Student: The target is PurS, a subunit of phosphoribosylformylglycinamidine synthase from Bdellovibrionales, and the binder is a 93-residue minibinder.

Target sequence: MTTYLIAVKILPRPEVLDTQGRAVEATLKEGGLNLEHCRVGKYMEISVNAENQELALNQVREMAEYVLYNPLIENFELEVKG

Starting binder: SRHLSPAEQYREKRMQGEIIGNKALIQVFRLIKEFKRMKESGAGSESVFEAYKAESEKIFSKGAEGIAIEDQRAEFEGQAKTLLEMLEEVHAQ

This is the structural model for those sequences.
């Protein structure tokens, strides 16, 4: 058993209007900063005990698919942090 | 119990409502995928459709009851309507 820290990165689906990202993008451009695009999402870190990294990722994937994201408008990605 | 500021209490209620909404939307999204598979296999009768619609509506009603913040609940109900329309579209195919 090892403790793994898993990041859950949640972003709007590409086809969904991201009003937060558009607001940031507009403000930065009004300030004279050059960018093509901005996306704004949610980030959470979950610690789990598991026998290996693959099992830790699967456990957190189950949590995400249970309650962590809105599948109508969002996608999520997992990353092992430590 | 804990001494939360009004802002902290609000943030906690919003997160609780988001979790409730996500759970309901994920459950119904899975029901829509299941019904689509039944349609593709020839098992998607009108009575089966009505059962899936009734179950979806039940899940959304329970979800809405659990969301304390009004604007959050209204957003959830709009998303619920979108998923019910998707179920109708699958049925119509």
């Amino acid at each position: 058993m090892t403790t793994y820290l898993i990041a859950v990165k949640i972003l709007p689906r590409p086809e969904v209007l991201d009003t937060q990202g558009r607001a940031v993008e507009a403000t930065l451009k009004e300030g004279g900063l050059n960018l093509e695009h901005c996306r704004v999402g949610k980030y959470m870190e979950i610690s789990v005990n598991a026998e290996n990294q693959e099992l830790a990722l699967n456990q957190v994937r189950e949590m995400a698919e249970y309650v962590l994201y809105n599948p109508l408008i969002e996608n999520f990605e997992l990353e092992v942090k430590g | 119990s804990r001494h939360l500021s009004p802002a902290e209490q609000y943030r906690e209620k919003r997160m609780q409502g988001e979790i409730i909404g996500n759970k309901a939307l994920i459950q119904v999204f899975r029901l829509i995928k299941e019904f689509k598979r039944m349609k593709e296999s020839g098992a998607g009768s009108e009575s089966v459709f009505e059962a899936y619609k009734a179950e979806s509506e039940k899940i959304f009603s329970k979800g809405a009851e659990g969301i304390a913040i009004e604007d959050q609940r209204a957003e959830f109900e709009g998303q619920a309507k979108t998923l019910l329309e998707m179920l109708e579209e699958v049925h119509a195919q």

Where do they meet?

Tutor: The site runs from A64 to E74 of the target, mostly a loop between a helix and a strand, and also includes K42. The binder faces it with helix 1, from E18 to R30, and with Q79 and T82 of helix 3. All structures and binding effects here are computed, not measured.

Student: With the start as our working design, what does Q79I do?

Tutor: Computed binding goes down sharply. Binder Q79 hydrogen-bonds to target N70 and rests against L72. Isoleucine has no amide to make that bond, which may be why the variant has no reliable predicted pose.

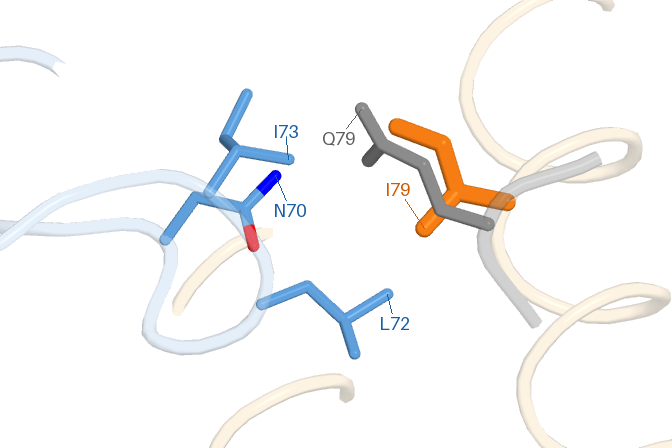
Q79I beside target N70, L72 and I73, with the old side chain gray, the new one orange and target residues blue. Throughout, dashed lines are the polar contacts of just the one model drawn; the text counts only contacts that most of the models share.

Student: What about N22D, in helix 1?

Tutor: It is strongly disfavored by the calculation. Binder N22 hydrogen-bonds to the target backbone at V67, L68 and N70, whereas with aspartate the binder cannot be placed with confidence. Aspartate has a similar shape but is charged and cannot donate hydrogen bonds, so shape alone seems insufficient.

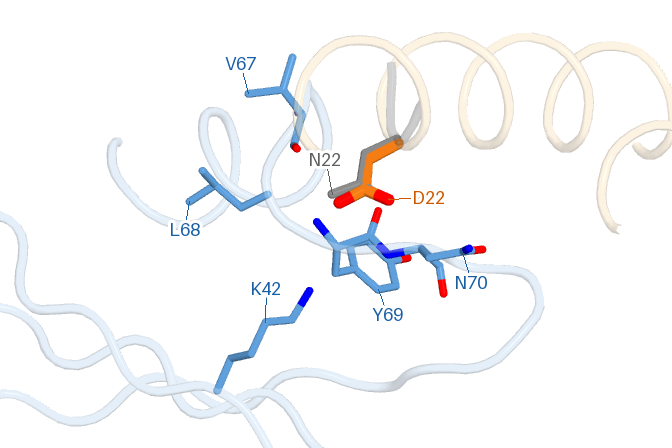
N22D laid onto the earlier design's pose, near target K42 and V67 to N70.

Student: And L25M, in the same helix?

Tutor: The modelled interface improves, and this becomes the working design. Binder L25 only grazes target N70 and P71, while methionine settles against N70 and L72. Its longer, flexible side chain probably reaches surface that branched leucine cannot.

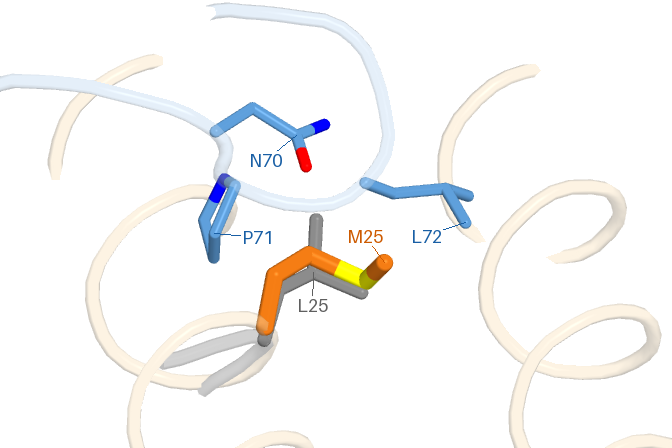
L25M with target N70, P71 and L72.

Student: What happens with M25L and Q79L together?

Tutor: Computed binding goes down, so M25 and Q79 stay. Binder L25 contacts target P71 instead of N70 and L72, and binder L79 still meets L72 but has no bond to N70. Binder N22 also loses its bond to N70, while L83 replaces T82 against target L72. Undoing the methionine probably contributes, but the blame cannot be divided.

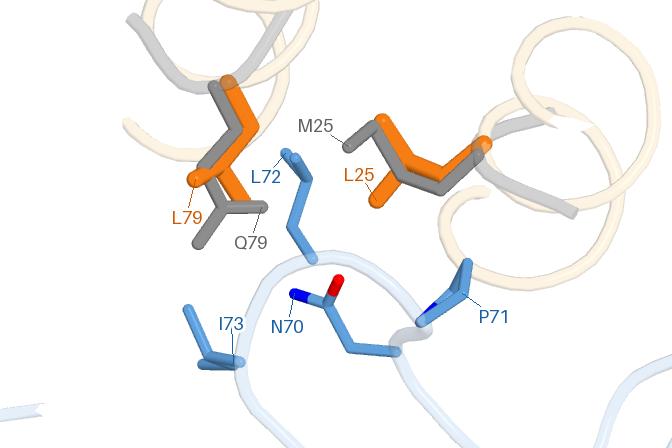
M25L and Q79L with target N70 to I73.

Student: How does N22F with L83H fare?

Tutor: The pair is predicted to be highly deleterious, and no dependable pose emerges. A bulky phenyl ring cannot make the backbone bonds of binder N22. L83, in helix 3, only brushes target L72, so N22F is the likelier cause, though it is not isolated.

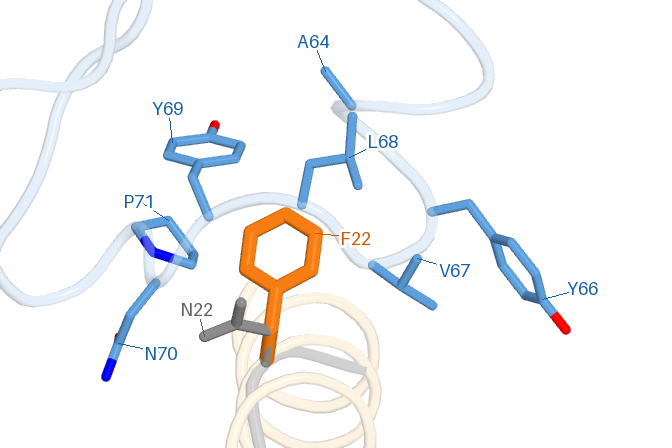
N22F laid onto the earlier design's pose, near target A64 and Y66 to P71.

Student: What does Q79V give?

Tutor: The modelled interface deteriorates badly, leaving the binder's placement uncertain. Valine is shorter than glutamine and cannot bond to target N70. Like isoleucine, it also branches next to the backbone, which tends to suit helices poorly.

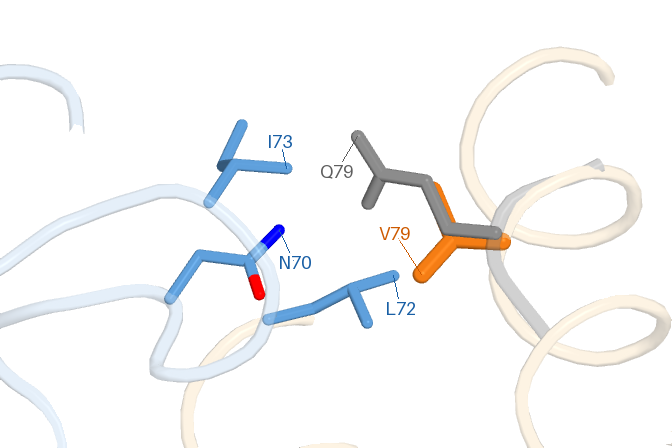
Q79V with target N70, L72 and I73.

Student: And K23V, in helix 1?

Tutor: Computed binding goes down steeply. Binder K23 hydrogen-bonds to target Y66 and lies along Y66 and V67, while valine keeps only the V67 contact. Lysine's long chain and polar tip appear well suited to engaging the tyrosine.

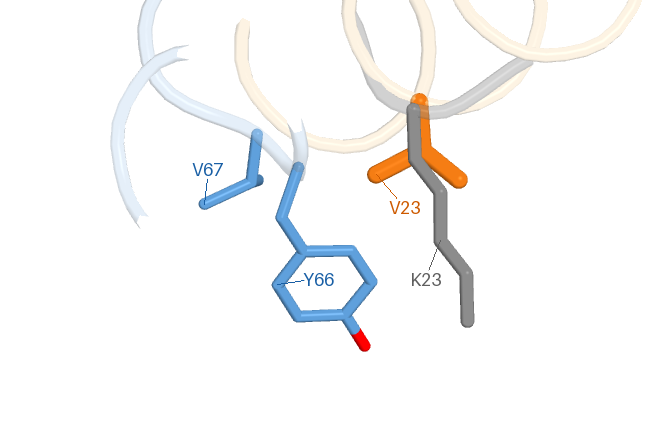
K23V with target Y66 and V67.

Student: How about N22R?

Tutor: It is heavily disfavored by the calculation. Arginine touches target V67, L68 and Y69 but lacks asparagine's backbone bonds. It also puts a positive charge near target K42, and binder E18 loses its salt bridge and packing with that lysine. Both lost bonds and repulsion may contribute.

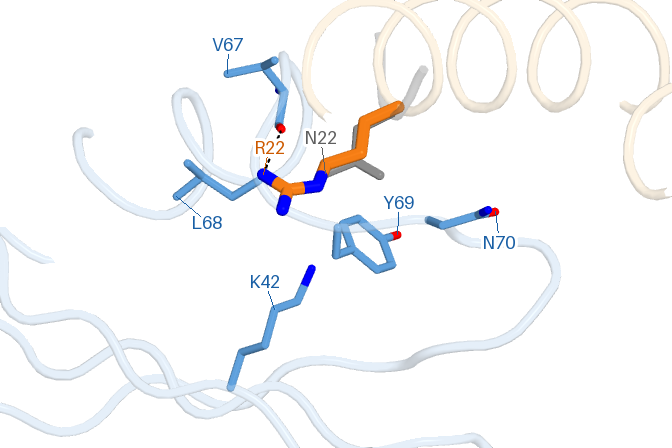
N22R with target K42 and V67 to N70.

Student: What comes of E18Q with R30K?

Tutor: The pair is predicted to be neutral and is not carried forward. Binder E18 forms the salt bridge to target K42, and binder R30 bonds to the backbone of target E65; their replacements hardly reach those partners. These flanking interactions seem dispensable, perhaps because water competes for them.

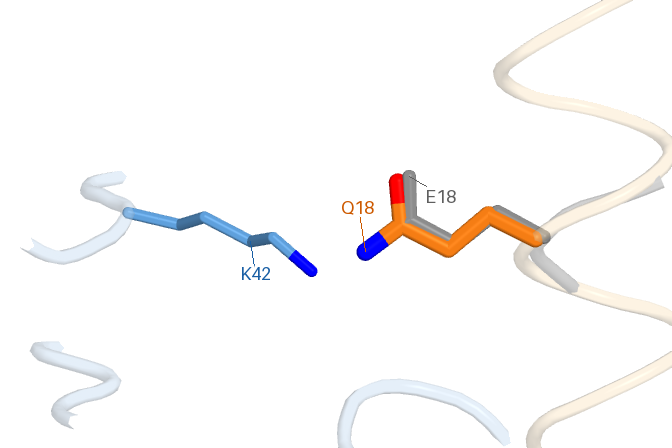
E18Q with target K42.

Student: And N22S?

Tutor: The modelled interface deteriorates greatly. Serine keeps contact with target Y69 alone and makes none of the backbone bonds, and binder E18 no longer packs against target K42. Although polar, serine is probably too short to stand in for the amide.

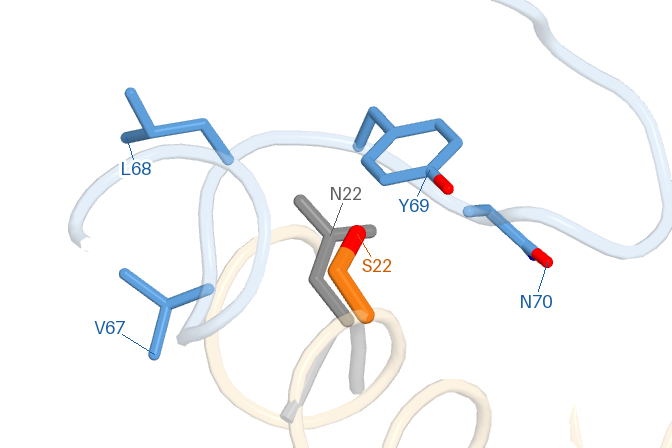
N22S with target V67 to N70.

Student: What about N22K with M86L?

Tutor: Computed binding goes far down, with no trustworthy pose. Lysine can donate hydrogen bonds, but it is longer than asparagine and may be repelled by target K42. Binder M86, in helix 3, scarcely meets target L72, so suspicion falls mainly on N22K.

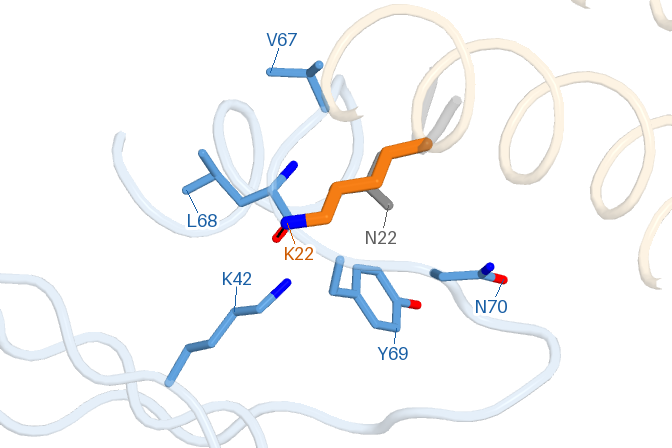
N22K with target K42 and V67 to N70.

Student: What does Q79I do now that the working design has M25?

Tutor: It is again predicted to be strongly deleterious, and the pose is again unresolved. The added packing of binder M25 on target N70 and L72 apparently cannot make up for losing glutamine at the same residues.

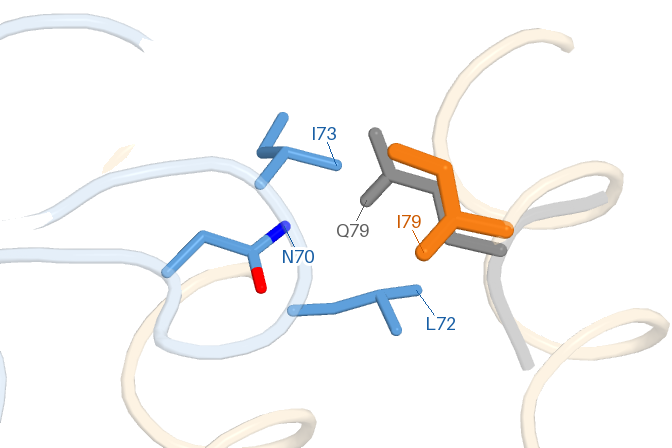
Q79I with target N70, L72 and I73.

Student: How do I19L and L84I fare together?

Tutor: Computed binding goes up, and both join M25 in the working design. In helix 1, L19 rests on target V67 as isoleucine does, while position 84 in helix 3 has no lasting target contact either way. Binder N22 even loses its bond to the backbone of target L68. The contacts do not explain the gain, and neither edit can be credited alone.

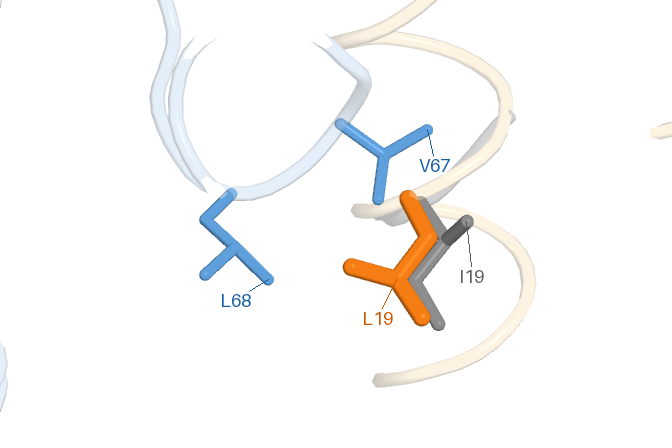
I19L with target V67 and L68.

Student: And L19Y with Q79L?

Tutor: The modelled interface deteriorates severely. Binder Y19 adds target L68 to its V67 contact, binder L79 covers L72 and I73, and binder L83 reaches L72. However, positions 79 and 22 both lose their hydrogen bonds to target N70, and binder E18 stops packing against target K42 and leaves the like-charged E74. Extra nonpolar contact seems a poor trade for those bonds.

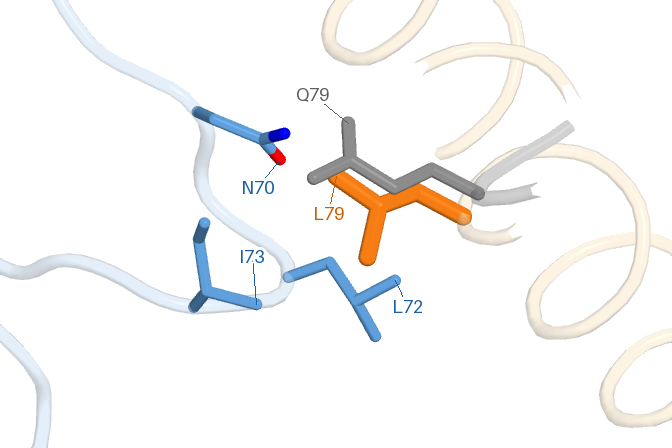
Q79L with target N70, L72 and I73.

Student: What follows from K23L with R30Y?

Tutor: The pair is strongly disfavored by the calculation. Leucine still lies against target Y66 and V67 but cannot hydrogen-bond to Y66. Binder Y30 loses arginine's bond to target E65 and finds no stable contact. Since that loss is tolerated in the variant with R30K, the Y66 bond is the likelier issue, though the new tyrosine may also cost something.

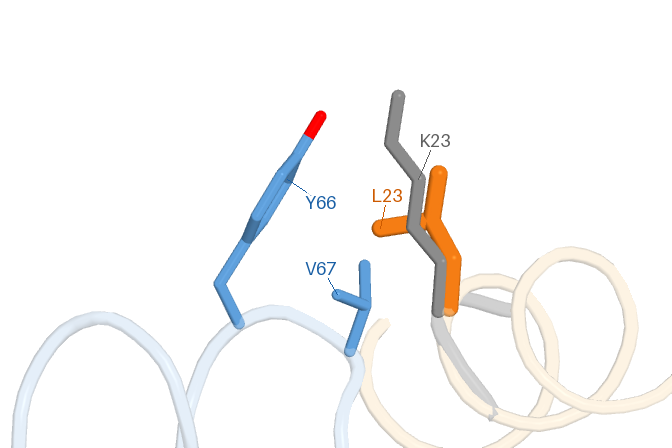
K23L with target Y66 and V67.

Student: What about N22T with I26E?

Tutor: Computed binding goes down a long way, and no convincing pose is found. Threonine lacks the amide that bonds to the backbone of target V67 and N70. Glutamate puts a negative charge where binder I26 meets target E65, V67, Y69 and P71. Either edit could be responsible.

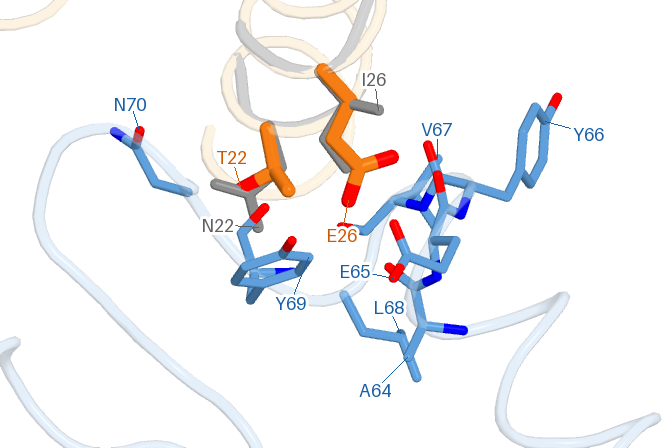
N22T and I26E laid onto the earlier design's pose, near target A64 to N70.

Student: And F29A with L83A?

Tutor: Computed binding is about unchanged, and the working design stays as it is. Binder F29 covers target P71 and L72, whereas alanine just skims P71, and position 83 loses its faint touch on L72. Binder M25 gains contact with P71, which may offset the missing ring.

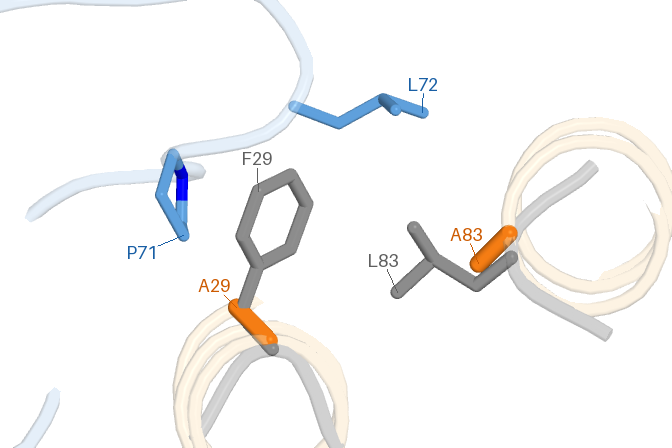
F29A and L83A with target P71 and L72.

Student: What does G63A do, in the binder's helix 2?

Tutor: It is predicted to be neutral and is not kept. Neither residue has a persistent contact with the target. Alanine generally suits helices better than glycine, but no benefit shows here.

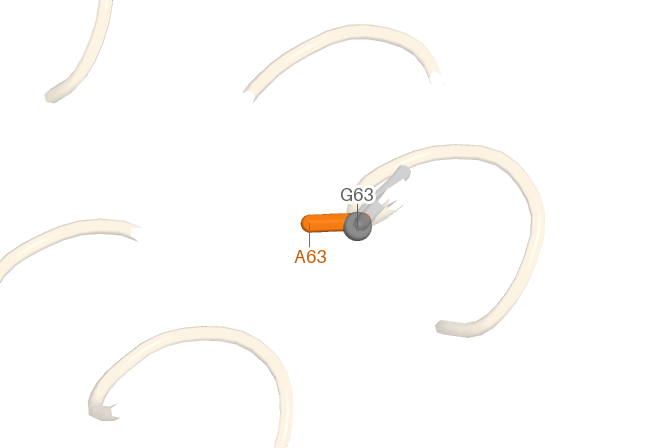
G63A, with no target residue close enough to be drawn.

Student: How about I26N?

Tutor: The modelled interface holds about level, so I26 stays. Asparagine keeps contact with target E65 and P71, gives up packing against V67 and Y69, and gains a hydrogen bond to the Y69 backbone. That bond plausibly compensates for the lost nonpolar contact.

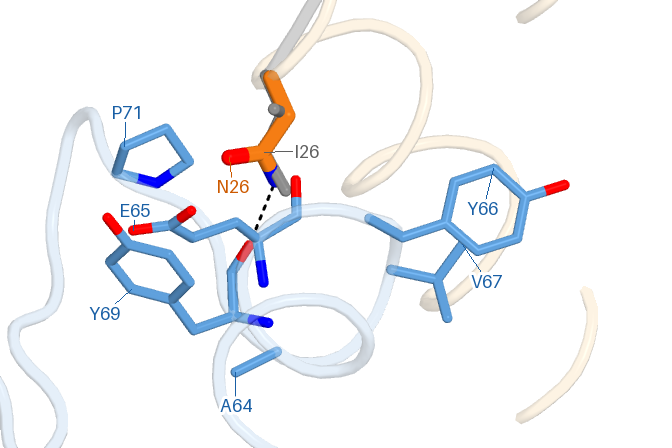
I26N with target A64 to V67, Y69 and P71.

Student: Which design comes out best overall?

Tutor: The working design carrying I19L, L25M and L84I. Its computed binding is far above that of the start, and its interface is predicted with confidence.

Final binder: SRHLSPAEQYREKRMQGELIGNKAMIQVFRLIKEFKRMKESGAGSESVFEAYKAESEKIFSKGAEGIAIEDQRAEFEGQAKTLIEMLEEVHAQ

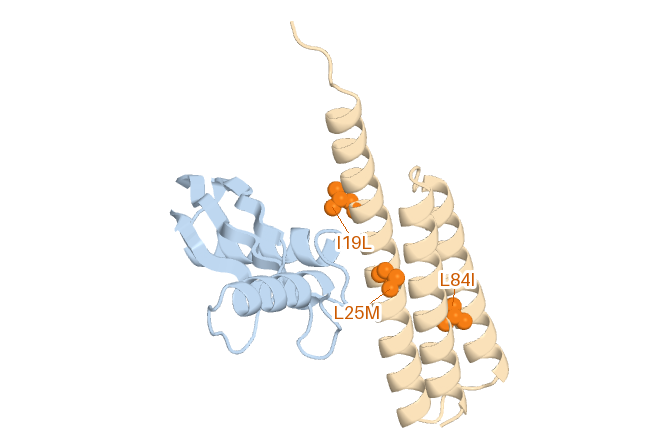
The whole final complex, with the target pale blue, the binder pale orange and side chains that differ from the start as orange spheres.

Student: So what does this target want from a binder?

Tutor: The predictions favor well-placed hydrogen bonds surrounded by packing. Binder N22 supplies a short, neutral amide for the backbone of the target loop, Q79 a longer amide for target N70, and K23 a long chain with a polar tip for target Y66. Around them, methionine is favored over leucine at binder position 25, against target N70 and L72. Binder L19 and I84 are favored as a pair, for unclear reasons.

There is more freedom elsewhere in the binder. Position 26 accepts isoleucine or asparagine, and E18Q with R30K, F29A with L83A, and G63A all leave computed binding about the same.

The calculation argues against charged, bulky or smaller replacements for N22, and against aliphatic residues at 23 or 79, although some of these appear only alongside other edits. In these models, added nonpolar contact helps where the central hydrogen bonds survive, and does not make up for losing them.